# Minibinder variants against a PD-(D/E)XK endonuclease-like domain-containing protein

The target is a PD-(D/E)XK endonuclease-like domain-containing protein.

Target sequence: MARKEFNWVDIDKNKLPKTKGKRIDGFRFYDVDGKHYPSITTVLGVQKKEGLEKWRKAVGEEAANWEMARAARRGKSTHTLVEQYLANESPNIRDVLPLGLFRLMLPYLDQVDNIHLSEAIMYSHKYTIAGQVDCVAEYNGKLSVIDFKTANKERQESWIENYYIQTCAYALMYEEIYGKPIEQLVILMAGEDGTMRSFIKDKAEFVPKLQKSIEYFYKYYQELNKDKIKQDN

Starting binder sequence: KLFPDDLILKNDDELEAFLEKGEDALDEKIDNGGTLEELDDIADQFSKTVKKVKDKKIADRVYVFMYEFLTR

Co-folded model of the target and the binder:
Amino acid sequence: MARKEFNWVDIDKNKLPKTKGKRIDGFRFYDVDGKHYPSITTVLGVQKKEGLEKWRKAVGEEAANWEMARAARRGKSTHTLVEQYLANESPNIRDVLPLGLFRLMLPYLDQVDNIHLSEAIMYSHKYTIAGQVDCVAEYNGKLSVIDFKTANKERQESWIENYYIQTCAYALMYEEIYGKPIEQLVILMAGEDGTMRSFIKDKAEFVPKLQKSIEYFYKYYQELNKDKIKQDN
Amino acid sequence: KLFPDDLILKNDDELEAFLEKGEDALDEKIDNGGTLEELDDIADQFSKTVKKVKDKKIADRVYVFMYEFLTR
């Protein structure tokens, strides 16, 4: 299947936190140097919660639950195949749907090389956030945050804005930890309808939107803590 | 069967226990090759539970959890 062998860049992984996520107040946090930082997906989820509720009502609860199940399974299995390929390992998953999505990605994965990080937890003290990045590597020779997504159908570019904000967060975390900026954000998206696209943006475009999402989260969380203090009394 | 049909989340402690148990069950099923029907059953139980929640801030946090899982 894969004849490409990927080069890996030896970076100091002792700079990364030795933590695992935990839920506090129902939100995923990471413990970073005695502080609790929310995951970037939690931050984005807070601003999207009403849209998700409306979507579920519009498509119907049964259809929405089925899509949640499909997304969870196809996403995990496809990520495992991608991770194994980038690690120069033989894929061991034989499920038809994830294998088909992985094969759609292959021509794009072959443009990845010089891999710094895979499935790594990072943080930002400046932005008080954390998260697990899919991949930090060169894409077409340019250092990038690379995110691997699956979908039931092709997504328009305007619909993937949160993925750009998420990858922007990882780029800022990487720069803070390692002192090297990442300017390119790459989203590789394979659809169950057989579509395959790369979405490439500059990190700088999304920094203001990321800041607004973080401000919104902390405002919401502070209001939540006020109610929690009253409940305890 | 993961959650009782009459479960009503009344406070933050019940919410945290609900989300942890649900996340552990979803992760276990995904990691062990669970069927789409098994995962759908768990998702259905979340849906039924959140629809019964009267406290909007508790319901909101169940939706944030669902977003995290949909975007993994």

All structures of target and binder described here are computed models, and the binding outcomes are predicted from them rather than measured.

## Helix 3 and the target surface beneath it

The first design makes D60Q/E68K in helix 3 of the starting binder. D60 rests against target K49, while E68 forms a salt bridge with target R23 and a hydrogen bond with target T42. Predicted binding is greatly reduced, and the binder cannot be placed reliably. A lysine facing R23 would turn attraction into repulsion, a likely cause, although the two edits are not separated.

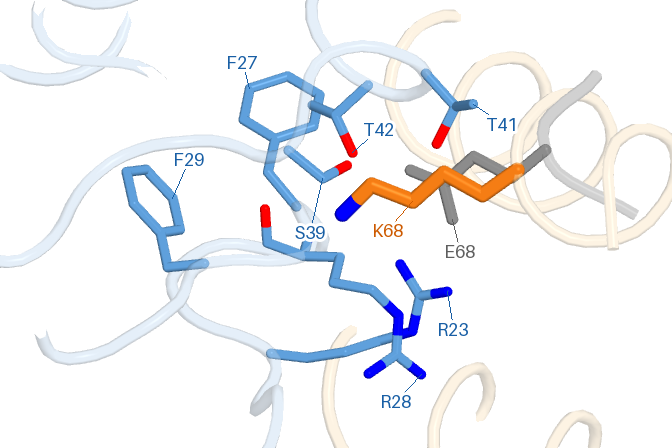
E68K laid onto the earlier design's pose, with the old side chain in gray, the new one in orange and target residues, including R23 and T42, in blue. The close-ups each come from a single predicted structure, whose polar contacts are dashed; the text counts only contacts that most of the models share.

D60N/L70G also begins from the starting sequence. It alters the aspartate beside target K49 and a leucine that nestles against target W55, E67 and M68. This design ranks far lower, with no dependable model of the complex. Glycine removes the leucine's packing and tends to destabilize helices, which may explain the loss, but D60N could contribute.

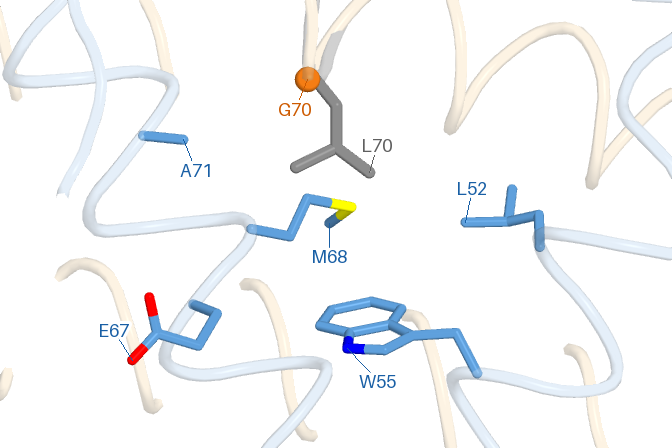
L70G, shown with target L52, W55, E67 and M68.

F69Q replaces a helix 3 phenylalanine lying against target M68 and A72. The modelled interaction gets stronger, and this design becomes the parent sequence, on which subsequent edits are made. Q69 keeps only the M68 contact, and binder R72 now reaches target A72, while binder A43 and Y67 lose some packing. A slimmer, more flexible side chain may let the binder's C-terminus settle more comfortably.

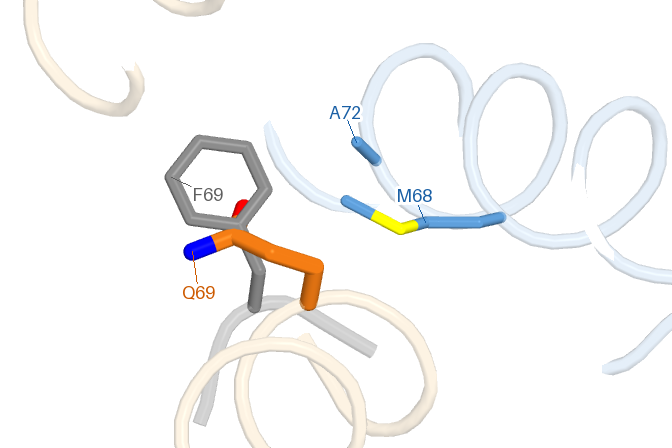
F69Q beside target M68 and A72.

## Contacts along the three helices

In helix 1, I30Y changes an isoleucine that touches target A72, R73 and K76. The predicted effect is negative. Y30 retains only K76, and despite new contacts elsewhere, binder L36, L39 and D40 lose interactions with target W66 and A69. The ring is probably too bulky here and shifts neighbouring helix 2.

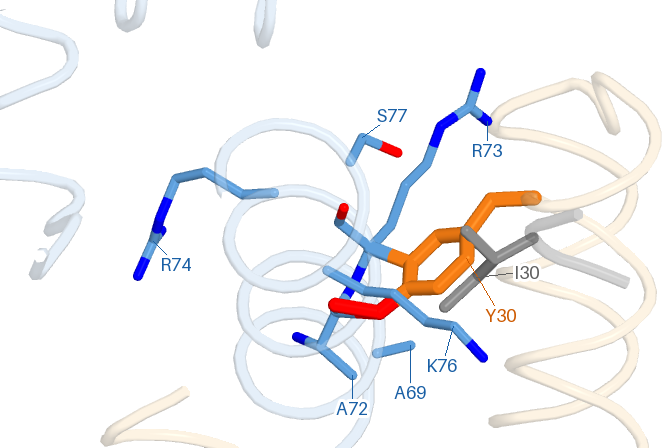
I30Y among target A72, R73, K76 and S77.

R61M edits a helix 3 arginine that hydrogen-bonds to the backbone of target D25 and lies against target F27 and L224. Predicted binding is essentially unchanged, so the parent sequence keeps R61. Methionine touches all three residues without the hydrogen bond, and some helix 2 contacts rearrange. Packing by a long side chain may matter more here than charge.

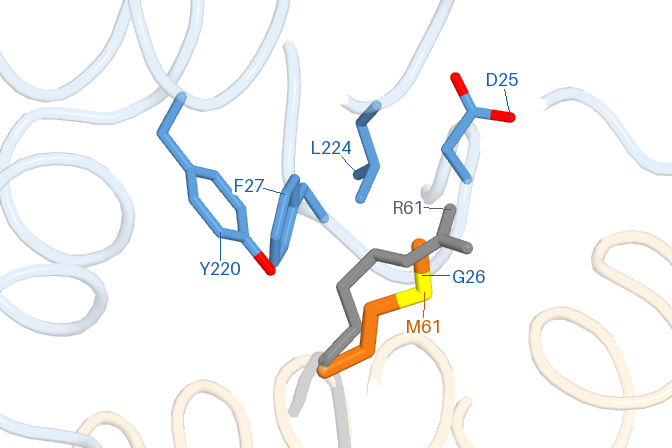
R61M with target D25, F27 and L224.

D40L falls in helix 2, where the aspartate leans on target W66 and hydrogen-bonds to its backbone. The design ranks about level with the parent sequence and is set aside. Leucine contacts target N65 and W66, so nonpolar packing may simply offset the lost polar interaction.

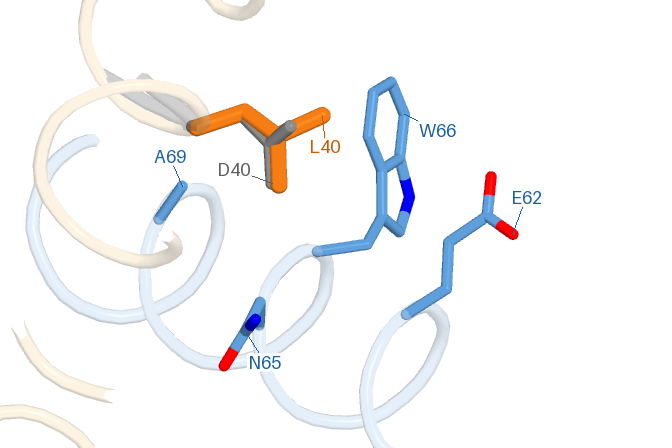
D40L near target E62, N65 and W66.

At the end of helix 3, T71I replaces a threonine whose backbone hydrogen-bonds to target K149. The predicted effect is neutral, and T71 stays. Isoleucine preserves that bond, as is reasonable for a main-chain interaction. It also meets target T41 and Y163, with no evident benefit.

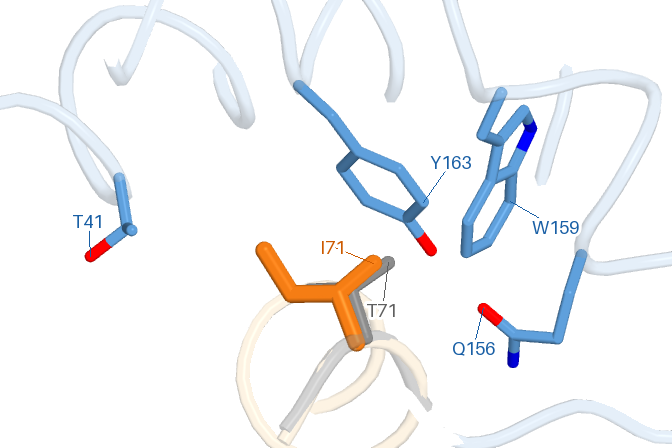
T71I with target T41, W159 and Y163.

D40H puts histidine in place of the helix 2 aspartate that contacts target W66 and its backbone. Predicted binding is improved, and the edit joins F69Q in the parent sequence. H40 hydrogen-bonds to target E62 and W66 and lies against N65 and W66, while binder A43 and Y67 recover their packing. Since leucine also removes the negative charge and reaches N65, the bond to E62 is the likelier source of the gain.

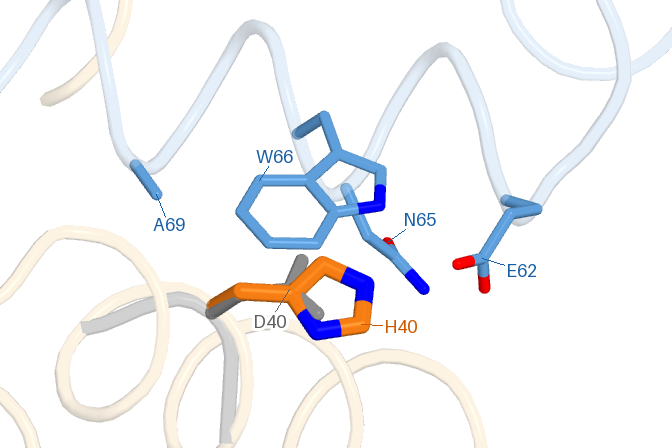
D40H near target E62, N65 and W66.

## Helix 2 and the adjoining loop

F46M/V53T changes a helix 2 phenylalanine that only grazes target M68 and a loop valine with no lasting target contact. The design ranks higher, and both edits are carried forward. Neither new residue holds a contact with the target, though binder K51 now meets target E61 and binder F65 meets target M68. The effect may come through the binder's own packing, but the contacts do not establish a cause or single out either edit.

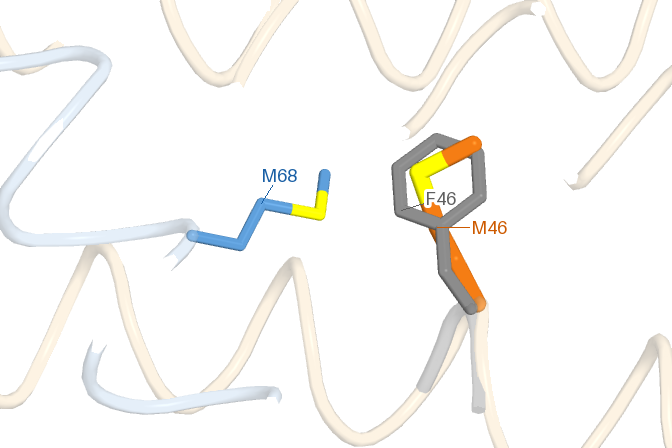
F46M, shown with target M68.

H40K exchanges the histidine that hydrogen-bonds to target E62 and rests on target N65 and W66. The modelled interaction is about as strong as before, and H40 remains. Lysine forms a salt bridge with E62 and covers the same two neighbours. This supports the idea that position 40 benefits from a polar partner for E62, which either residue can supply.

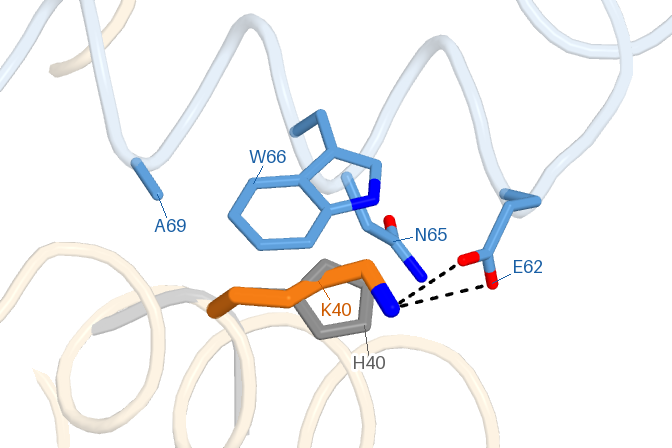
H40K with target E62, N65 and W66.

## The binder's C-terminal region and neighbouring helices

E37D/R72V shortens a helix 2 glutamate that touches target W66 and replaces the binder's terminal arginine, which lies against target A72 and the similarly charged K76. Predicted binding shows little change, and neither edit is kept. D37 only brushes W66, V72 meets target G75 and K76, and binder D27 gains a salt bridge with K76. Both edited positions may be too peripheral to matter much.

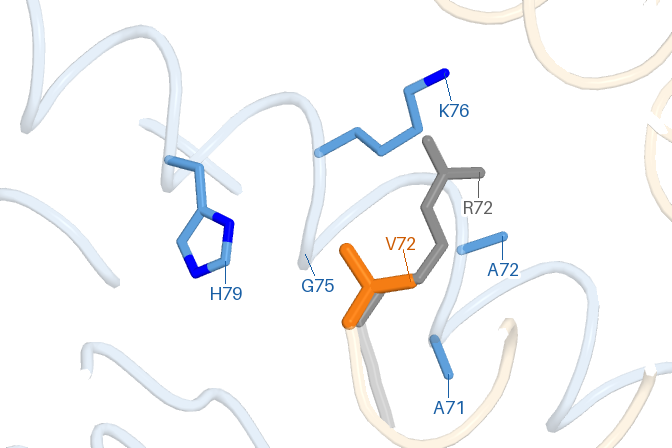
R72V beside target A72, G75 and K76.

D27E/Q69Y alters the helix 1 aspartate next to target K76 and the helix 3 glutamine on target M68. The design ranks alongside the parent sequence, which stays in place. E27 has no persistent target contact, Y69 reaches target M68 and A72, and binder E68 loses its hydrogen bond to target T42. Gains and losses may balance, but the pairing leaves tyrosine's own effect uncertain.

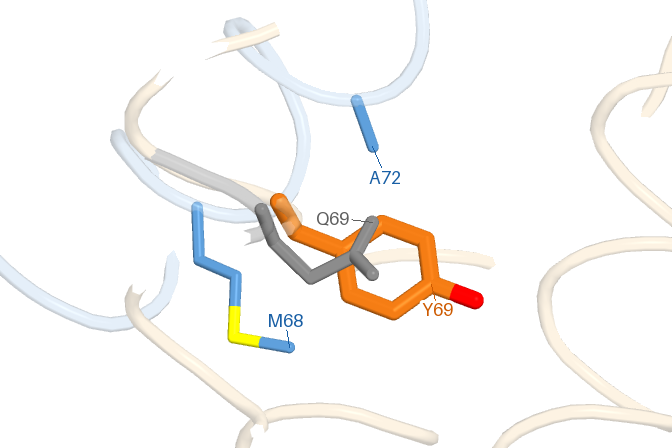
Q69Y with target M68 and A72.

Q69F, made alone, swaps the glutamine touching target M68 for the starting phenylalanine. The modelled interaction gets weaker, so Q69 is retained. The ring again contacts target M68 and A72, and binder R72 loses its contact with A72. That loss is unlikely to be the whole explanation, because E37D/R72V gives up the same contact at no predicted cost. The preference for glutamine over phenylalanine nevertheless holds in two backgrounds.

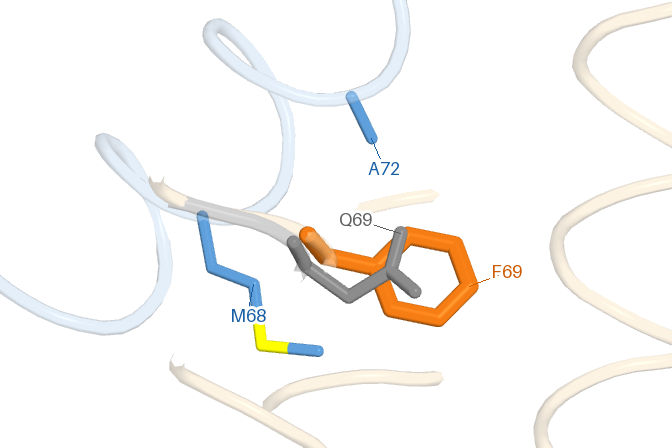
Q69F with target M68 and A72.

R72V on its own removes the terminal arginine from beside target A72 and K76. The predicted effect is again neutral, and the arginine stays. Valine lies against target G75 and K76, and the salt bridge from binder D27 to K76 reappears. The closeness of two positive charges apparently costs little, perhaps because a chain end can move freely.

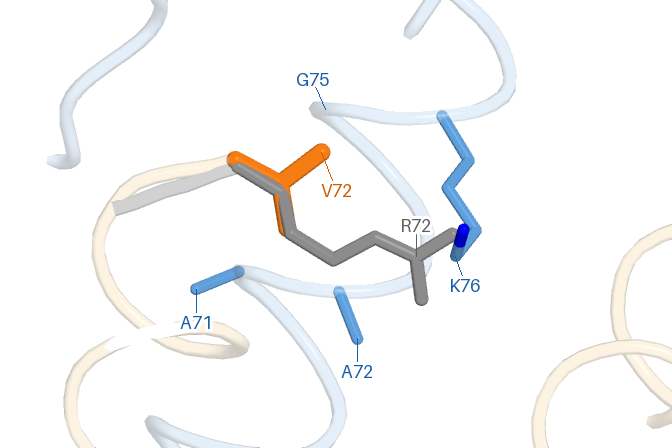
R72V near target A71, A72, G75 and K76.

## The target-facing sides of helices 1 and 3

E16D/I30V shortens two helix 1 residues. E16 touches target I24 and D25 and hydrogen-bonds to the D25 backbone despite their shared negative charge, while I30 contacts target A72, R73 and K76. Predicted binding is about the same, and the pair is not adopted. D16 bonds to the backbones of target D25 and G26 and touches R23 and I24; V30 keeps target R73 and K76. Both shorter residues seem to fit, though opposing effects could be cancelling.

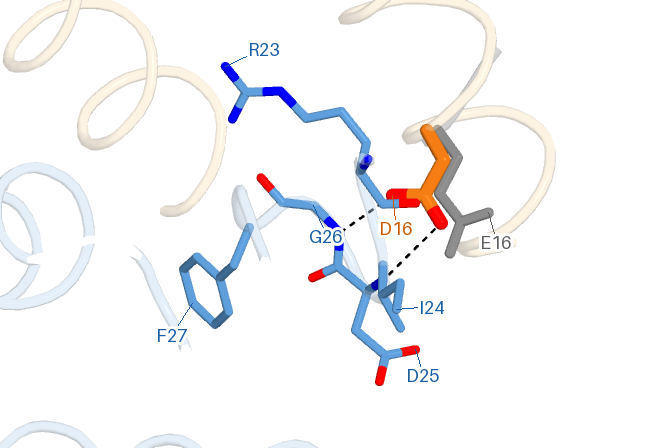
E16D with target R23, I24, D25 and G26.

Y67F removes the hydroxyl from a helix 3 tyrosine that lies over target L44, G45 and K48 and hydrogen-bonds to target N162. The ranking hardly moves, and the parent sequence keeps Y67. Phenylalanine holds on to G45 and K48 but loses L44 and N162, which suggests that the hydrogen bond is dispensable while the ring remains.

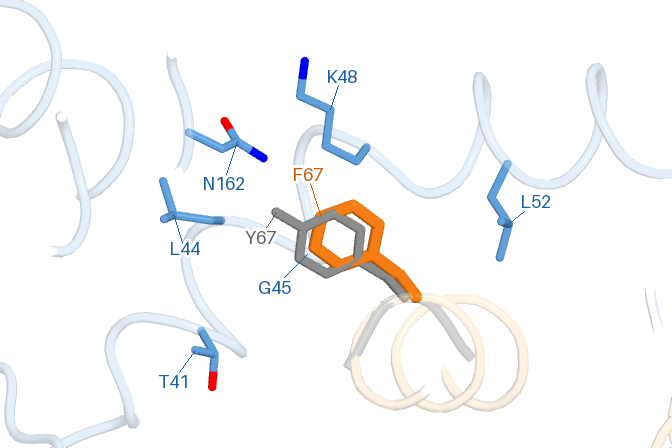
Y67F among target L44, G45, K48 and N162.

Q69M gives another side chain to the helix 3 position where glutamine meets target M68. The modelled interaction holds roughly steady, and Q69 stays. Methionine likewise touches only M68. Because one residue is polar and the other is not, their shared slender, flexible shape probably matters more than the amide.

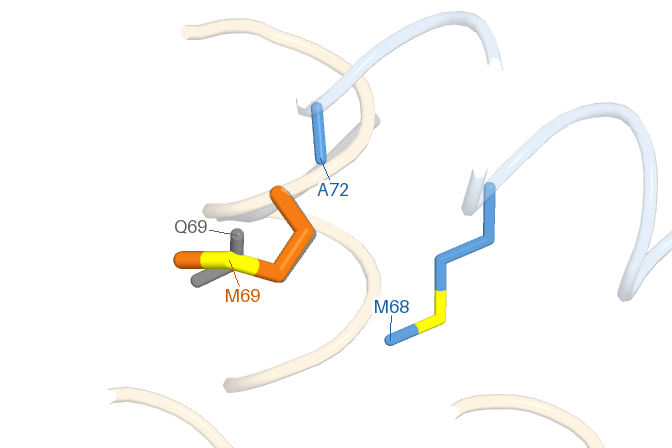
Q69M beside target M68 and A72.

E23M/R61Q changes two charged binder residues. E23 in helix 1 forms salt bridges with target R23 and R28, and R61 in helix 3 contacts target F27, L224 and the D25 backbone. Predicted binding is reduced, and neither edit is carried forward. M23 merely skims R28, while Q61 keeps the backbone bond and F27 but loses L224. The missing salt bridges are a plausible cause, especially as R61M tolerates losing the charge at 61, but glutamine's reduced packing may share responsibility.

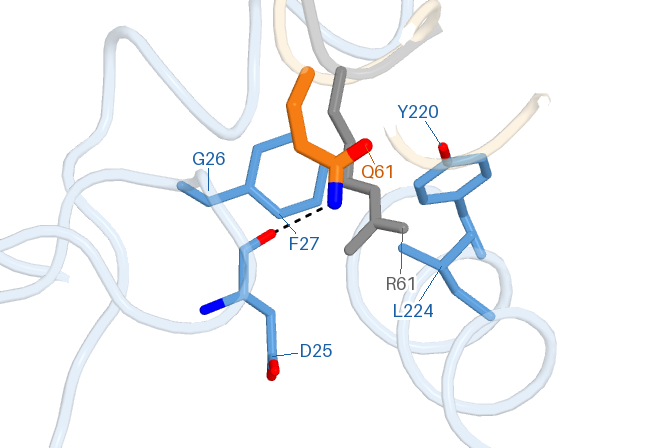
R61Q with target D25, F27 and L224.

## The whole interface

The best design overall carries D40H/F46M/V53T/F69Q, and its predicted binding is greatly improved over the start.

Final binder sequence: KLFPDDLILKNDDELEAFLEKGEDALDEKIDNGGTLEELHDIADQMSKTVKKTKDKKIADRVYVFMYEQLTR

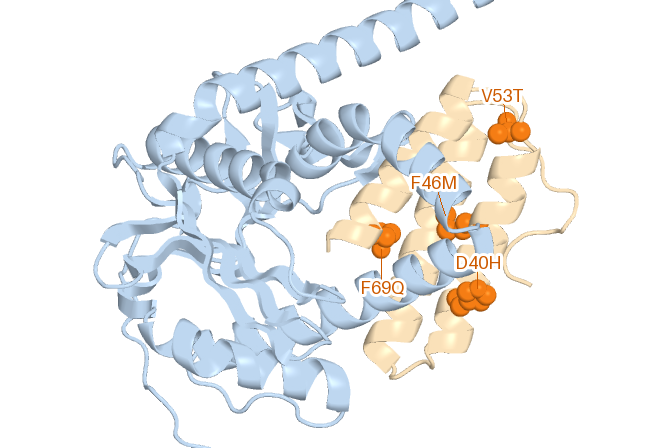
The final complex, with the target in pale blue, the binder in pale orange and the side chains that differ from the start as orange spheres.

The predictions favor a binder whose helix 3 lays large or nonpolar side chains along the target. Binder Y63, V64 and Y67 cover the target stretch from T42 to R56, and binder L70 sits against target W55 and M68. Position 67 accepts tyrosine or phenylalanine, and position 61 accepts arginine or methionine, both long enough to span target F27 and L224. Acidic residues at binder positions 23 and 68 complement target R23, with E23 also reaching R28. Designs that remove either acid, or put glycine at 70, rank lower, although each carries a second edit.

At binder position 40, the models prefer histidine or lysine, which can engage target E62 while resting on N65 and W66. Position 69 does well with glutamine or methionine against target M68, and position 30 suits a compact aliphatic residue near target R73 and K76. Binder M46 and T53 are favored as a pair, probably indirectly, while the edits tried at 37, 71 and 72 make little predicted difference. The clearest single residues to avoid, by these predictions, are tyrosine at 30 and phenylalanine at 69, though tyrosine at 69 is tolerated alongside D27E.